The target is a response regulator receiver domain-containing protein from Cyclobacterium.

Target sequence: MEKRIFDLGGKKLLIVDDDPVVRLLLKITLTSWKNTLFEVAADGAAALKRVATTGYDLILMDLQMPVLDGFETARAIRSGQVGISNQNIPIIAISADLSEGAKAKCLHLGIDEFLLKPLDTTTLYGSIQFQLGDRLRPGNLG

Starting binder: SEKEERRRRSVAYVREIFDEMAGSVRSREELEELRRSSLRLIKEFLGRANPELYRFMRRVFIEQLDKVERDLDRRLQ

Predicted starting complex, target first:
């Protein structure tokens, strides 16, 4: 198996998932990566509060959560309710649900990518890198 | 080393979460579901992708689950 260097160049992620063990495993995974910052939220309402006050480069978000689900959360972000500067933050949806209905709803709401649980770390890194694009250039932290 | 520091940080995350969850476990049925689901999830997340980290963190998970069990045993007496 090839060893890979997982490095996000100082980018900051928001992890949104109501399952404390899934949040924990994502924290462990991202902690093992170089130059990777992240914060966590347990539901969509908490996520919106964080986005309103902190600049994130990308959001990893579970779709099925209590209080405010991932679709409602994405809609609030895309509508500018938590700041115009945050409207276009890349969102990667993470779900146990493979239905074409869920995928179509994600595309309608401007969710940029859909990943199936359980997450493969290499696939996760590749998806994050793809969504971040030019933003991963060394020295570009602004 | 940076690897050792990152692992210490991850161990701290595990301890914090299981300490928080311990108060929510009210029965042996809930404990066994937590044990089964958490051990399944760590294997799915890390088992193939980072086997060395998986083996290390699985031991930490088991230690914390055993602590939750001891805490439950005290409350059920």

All structures and binding changes described here are computed predictions, not measurements.

## Step 1: Position 21

Changing the binder's methionine 21 to phenylalanine leaves predicted affinity about the same. Both side chains rest against the target's Pro20 and Val21 from helix 1, so this nonpolar patch seems to accept a ring as readily as a flexible chain. The starting design remains the current lead.

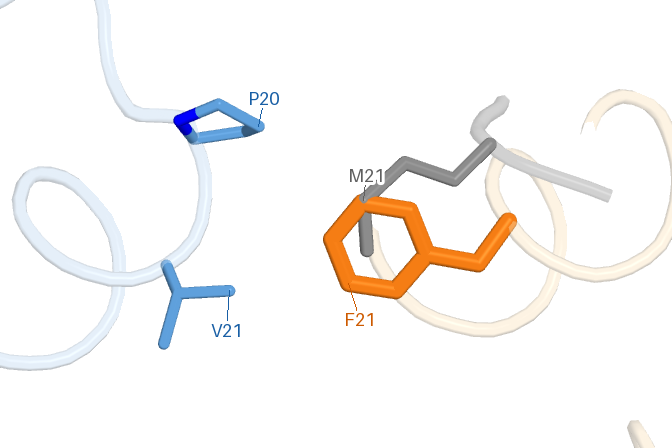
Methionine 21 (gray) to phenylalanine (orange), with the target's Pro20 and Val21 in blue. These views use one predicted model apiece and draw its polar contacts as dashes; the text follows the consensus of the predictions, so the two can differ.

## Step 2: Position 34

Predicted affinity falls with leucine 34 to alanine, in helix 2. The leucine only grazes the target's Val21, yet without it the binder cannot be placed reliably. Its bulk may support the binder's own helices, and it stays.

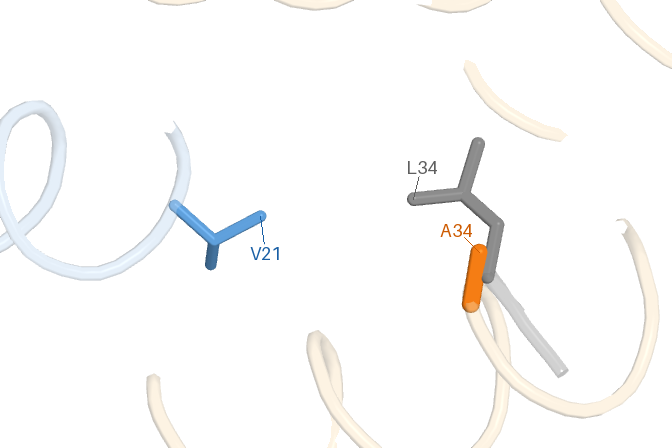
Leucine 34 to alanine, with the target's Val21.

## Step 3: Positions 44, 45 and 46

Helix 2 takes glutamate 44 to isoleucine, phenylalanine 45 to tryptophan and leucine 46 to asparagine, and the modelled interface deteriorates. In the current lead, Glu44 meets the target's Pro118, Phe45 covers its Leu25, Leu26 and Leu119, and Leu46 brushes its Ile28 and Thr29. The variant has no convincing binding mode and is dropped. An oversized ring or a polar amide beside nonpolar residues could be responsible, but the effects cannot be separated.

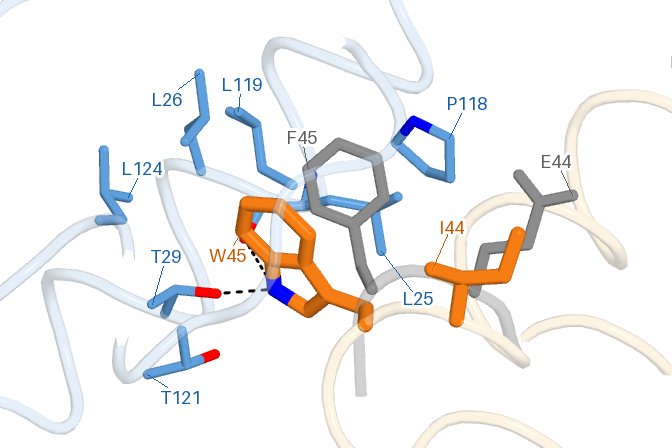
Phenylalanine 45 to tryptophan and glutamate 44 to isoleucine, with target residues including Leu25, Leu26, Pro118 and Leu119.

## Step 4: Position 6

With arginine 6 to isoleucine, in helix 1, predicted affinity rises. Isoleucine keeps the arginine's contacts with the target's Thr31 and Ser32, while the binder's Met57 eases away from the target's Ile28. A compact, uncharged side chain may fit here at lower cost than a long, charged one that must give up water and freedom of motion. This variant becomes the current lead.

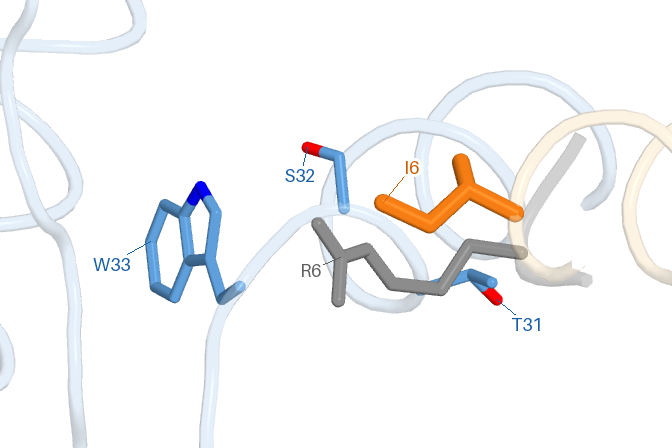
Arginine 6 to isoleucine, with the target's Thr31, Ser32 and Trp33.

## Step 5: Position 14

Predicted affinity falls sharply on changing valine 14 to isoleucine. The valine, in helix 1, sits against the target's Leu24, whereas the variant finds no dependable position on the target. Isoleucine adds just one methylene group, which suggests very little spare room. The substitution is discarded.

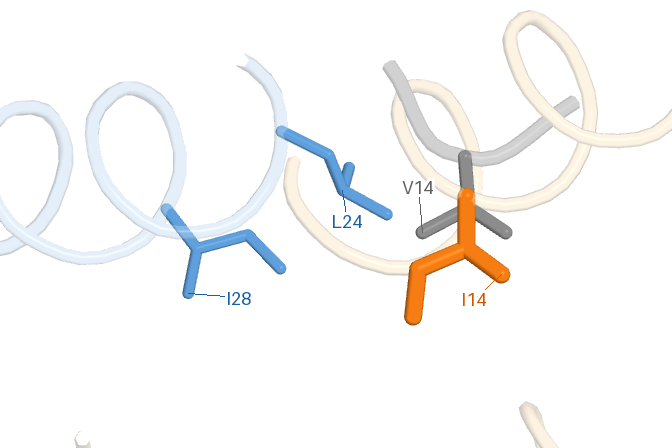
Valine 14 to isoleucine, with the target's Leu24 and Ile28.

## Step 6: Position 10

Serine 10 to leucine, in helix 1, makes the modelled interface deteriorate. Leucine keeps the contact with the target's Ile28 and reaches its Thr31, and the binder's Phe61 now meets Ile28 too. However, the binder's Ile6 loses the target's Ser32, and its Arg9 loses Thr31. The new packing appears to come at the neighbours' expense, so serine stays.

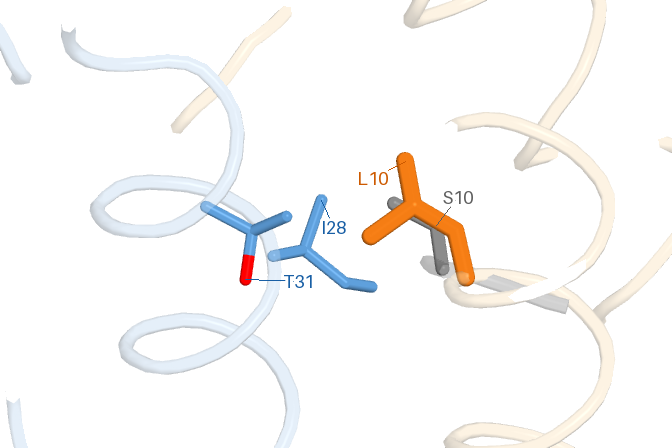
Serine 10 to leucine, with the target's Ile28 and Thr31.

## Step 7: Position 38

When helix 2 takes serine 38 to aspartate, predicted affinity falls. Serine lies against the target's Val21, but aspartate hardly reaches it, and the binder's Ile42 parts from the target's Leu25. A carboxylate is costly to remove from water and probably suits this nonpolar surface poorly. The current lead is unchanged.

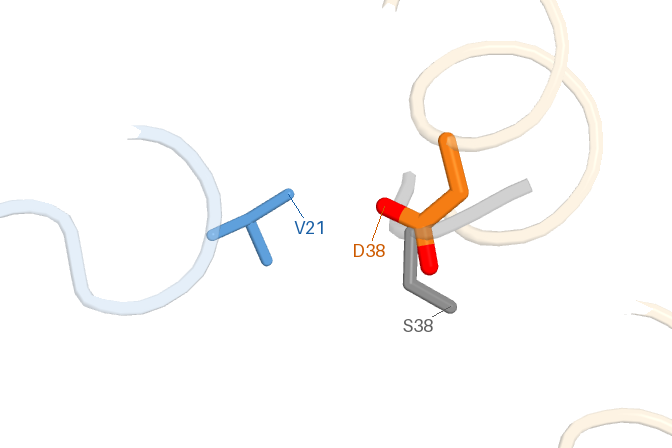
Serine 38 to aspartate, with the target's Val21.

## Step 8: Position 21 again

The modelled interface deteriorates severely with methionine 21 to arginine. Methionine covers the target's Pro20 and Val21, while the arginine variant yields no trustworthy complex and is set aside. Since phenylalanine is tolerated here, charge against a hydrophobic patch is a likelier cause than bulk.

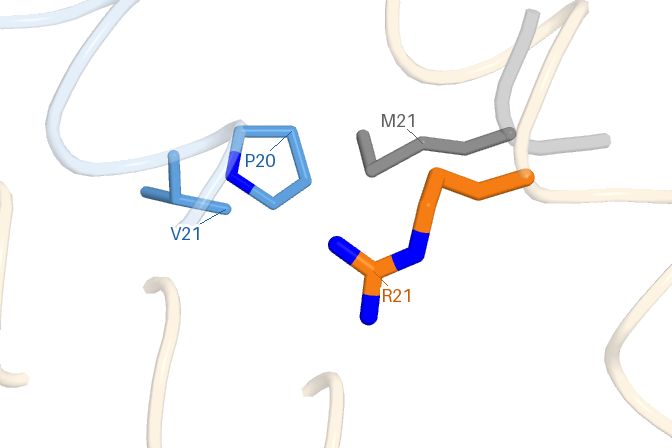
Methionine 21 to arginine, with the target's Pro20 and Val21.

## Step 9: Position 10 again

With serine 10 to alanine, predicted affinity falls. Alanine still touches the target's Ile28, and the binder's Glu2 even gains a salt bridge to the target's Lys34, so the contacts do not explain the result. As both a small and a large nonpolar replacement fare worse, the hydroxyl may matter. Serine is retained.

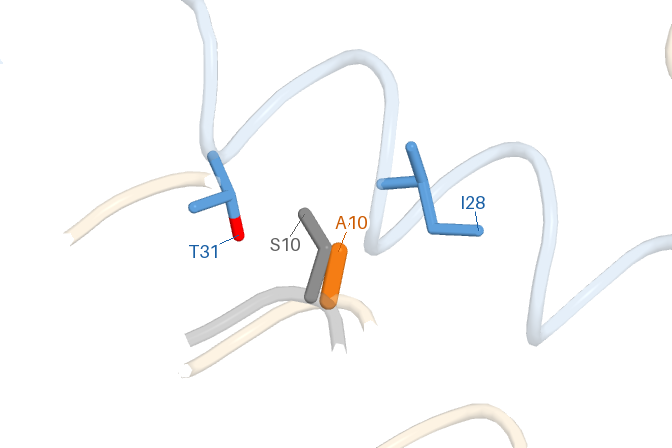
Serine 10 to alanine, with the target's Ile28 and Thr31.

## Step 10: Positions 2, 9 and 41

Combining glutamate 2 to tryptophan, arginine 9 to serine and leucine 41 to valine brings a steep fall in predicted affinity. Beforehand, Glu2 skims the target's Lys34, Arg9 leans on its Thr31 and Leu41 on its Val21. Afterwards, the binder's placement is uncertain. Shortening two contacting side chains may leave gaps, though no single substitution can be blamed, and none is kept.

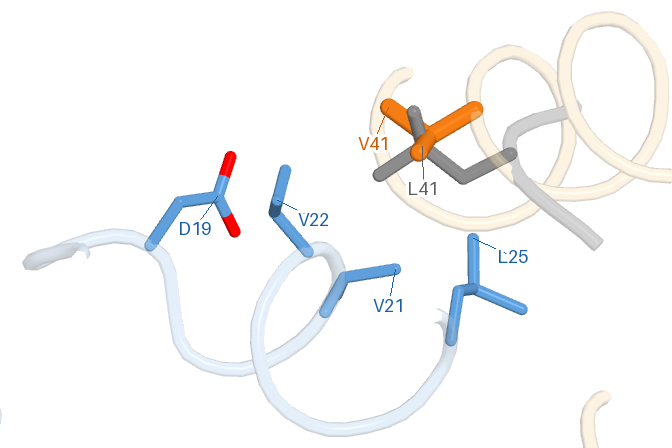
Leucine 41 to valine, with the target's Asp19, Val21, Val22 and Leu25.

## Step 11: Positions 13, 41 and 42

Tyrosine 13 to glutamate comes with leucine 41 to isoleucine and isoleucine 42 to leucine, and the modelled interface deteriorates greatly. In the current lead, Tyr13 spans the target's Lys27, Thr31 and Phe38, while Leu41 and Ile42 meet its Val21 and Leu25 respectively. The variant settles into no clear arrangement and is dropped. Losing the ring may contribute, as may the altered branching in helix 2, since leucine and isoleucine share a size but not a shape.

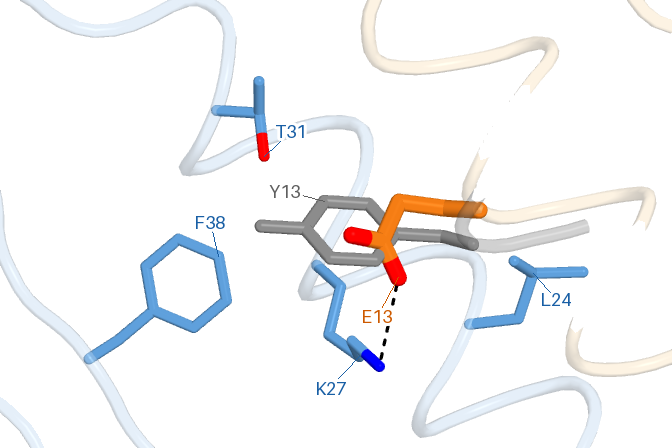
Tyrosine 13 to glutamate, with the target's Leu24, Lys27, Thr31 and Phe38.

## Step 12: Position 2

Predicted affinity holds roughly steady with glutamate 2 to arginine, at the start of helix 1. Glutamate makes only glancing contact with the target's Lys34, whereas arginine lies along it and hydrogen bonds to the backbone of the target's Ser32. Bringing two positive charges together may offset that gain. The current lead keeps glutamate.

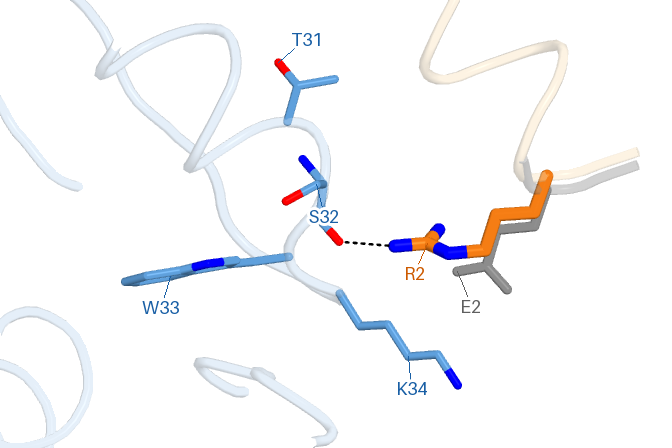
Glutamate 2 to arginine, with the target's Thr31, Ser32, Trp33 and Lys34.

## Step 13: Positions 41, 45 and 57

With leucine 41 to tyrosine, phenylalanine 45 to alanine and methionine 57 to glycine, predicted affinity falls a long way. Leu41 normally meets the target's Val21, Phe45 covers its Leu25 and Leu26, and Met57 just reaches its Ile28. No reliable complex emerges for the variant, which is discarded. Crowding at 41, a cavity at 45 and a glycine loosening helix 3 are all plausible causes.

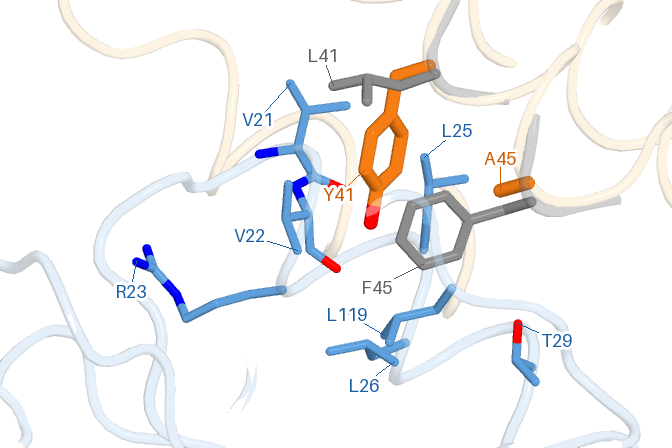
Phenylalanine 45 to alanine and leucine 41 to tyrosine, overlaid on the current lead's pose, with target residues including Val21, Leu25 and Leu26.

## Step 14: Positions 9, 17 and 21

Helix 1 takes arginine 9 to asparagine, isoleucine 17 to lysine and methionine 21 to glutamine, and the modelled interface deteriorates badly. In the current lead, Arg9 contacts the target's Thr31, Ile17 its Pro20 and Leu24, and Met21 its Pro20 and Val21. The variant cannot be positioned with confidence and is not kept. Polar groups facing a nonpolar patch are a likely reason, consistent with step 8, although no substitution is isolated.

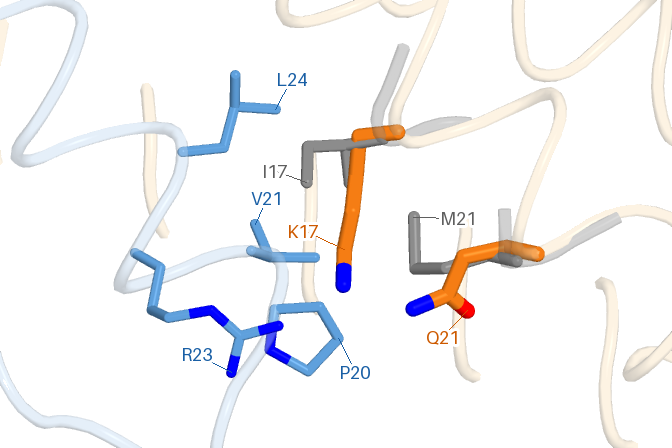
Isoleucine 17 to lysine and methionine 21 to glutamine, overlaid on the current lead's pose, with the target's Pro20, Val21, Arg23 and Leu24.

## Step 15: Positions 17, 38 and 44

Isoleucine 17 to methionine, serine 38 to tryptophan and glutamate 44 to tryptophan together make predicted affinity fall. Met17 retains the target's Pro20 and Leu24 and adds its Val21, while the tryptophans keep the existing contacts with its Val21 and Pro118. As in step 7, however, the binder's Ile42 loses the target's Leu25. Larger residues at 38 may shift helix 2, though the other substitutions could also matter here. The current lead stands.

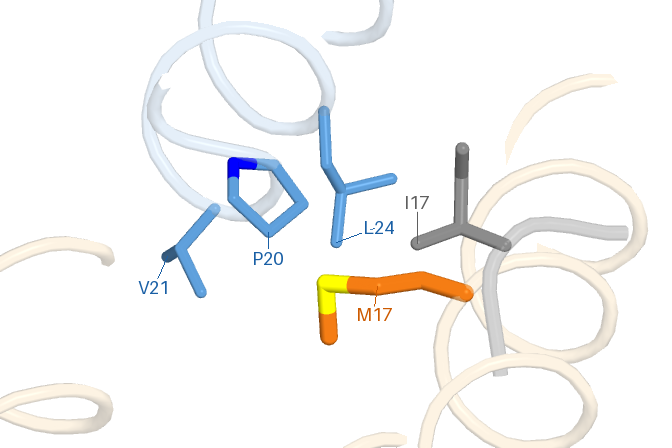
Isoleucine 17 to methionine, with the target's Pro20, Val21 and Leu24.

## Step 16: Positions 9, 13 and 45

Arginine 9 to glutamine comes with tyrosine 13 to aspartate and phenylalanine 45 to tyrosine, and the modelled interface improves. Gln9 gives up the target's Thr31 and has no consistent partner. Asp13 trades the ring's contacts with the target's Lys27, Thr31 and Phe38 for a salt bridge to Lys27. Tyr45 covers the target's Leu25 and Leu26, as phenylalanine does.

The charge pair is a plausible source of the gain, but the credit belongs to the set. A carboxylate at 13 also appears in step 11, with different companions and a very different result. All three substitutions enter the current lead.

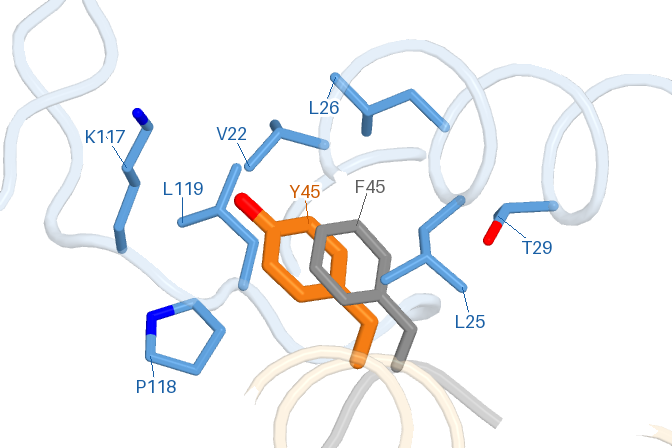
Phenylalanine 45 to tyrosine, with target residues including Val22, Leu25, Leu26 and Leu119.

## Step 17: Position 14 again

Predicted affinity rises with valine 14 to alanine. Like valine, alanine touches the target's Leu24. Taken with the isoleucine in step 5, this suggests a tight site where a smaller side chain lets the helices sit comfortably together. Alanine also favours a helix more than either branched residue does. The substitution is kept.

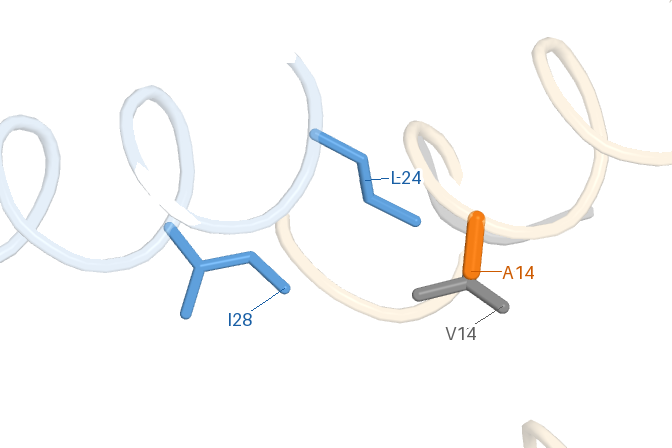
Valine 14 to alanine, with the target's Leu24 and Ile28.

## What this target wants from a binder

The best design carries arginine 6 to isoleucine, arginine 9 to glutamine, tyrosine 13 to aspartate, valine 14 to alanine and phenylalanine 45 to tyrosine. Its interface is modelled with confidence, and its predicted affinity is far above that of the start.

Final binder: SEKEEIRRQSVADAREIFDEMAGSVRSREELEELRRSSLRLIKEYLGRANPELYRFMRRVFIEQLDKVERDLDRRLQ

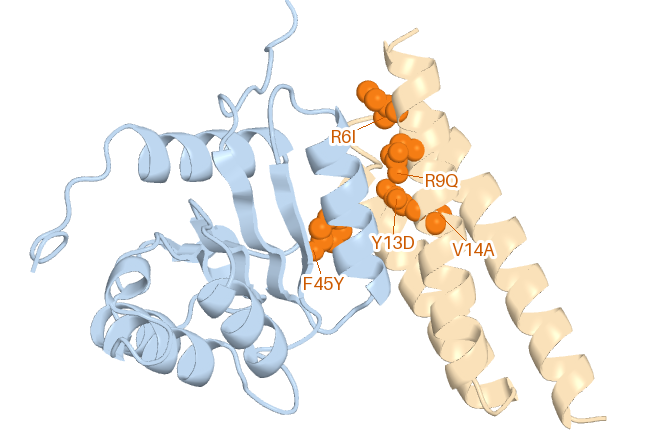
The final complex, with the target pale blue, the binder pale orange and side chains that differ from the start as orange spheres.

The predictions favour nonpolar cover for the target helix around Pro20 to Ile28. From binder helix 1, Ile17 and Met21 cover the target's Pro20, Val21 and Leu24, with phenylalanine also acceptable at binder position 21. From helix 2, Leu41, Ile42 and Leu46 meet the target's Val21, Val22, Leu25 and Ile28, and an aromatic ring at 45 spans its Val22, Leu25, Leu26 and Leu119. Helix 3 adds Phe61 against the target's Leu24 and Leu25.

Among these larger groups, the predictions prefer small binder residues: alanine at 14, and serine at 10 and 38. Toward the edge they favour isoleucine over arginine at 6. The binder's Asp13 and Glu2 pair with the target's Lys27 and Lys34 in the final model, where Gln9 also reaches the target's Thr31, although position 2 tolerates a reversed charge.

On these predictions, avoid charge facing the target's Pro20 and Val21, extra bulk at the small positions, and trimming the binder's Leu34 to alanine. Reshaping its Leu41, Ile42 or Leu46, or removing the ring at 45, also looks risky, though that evidence comes only from combined substitutions.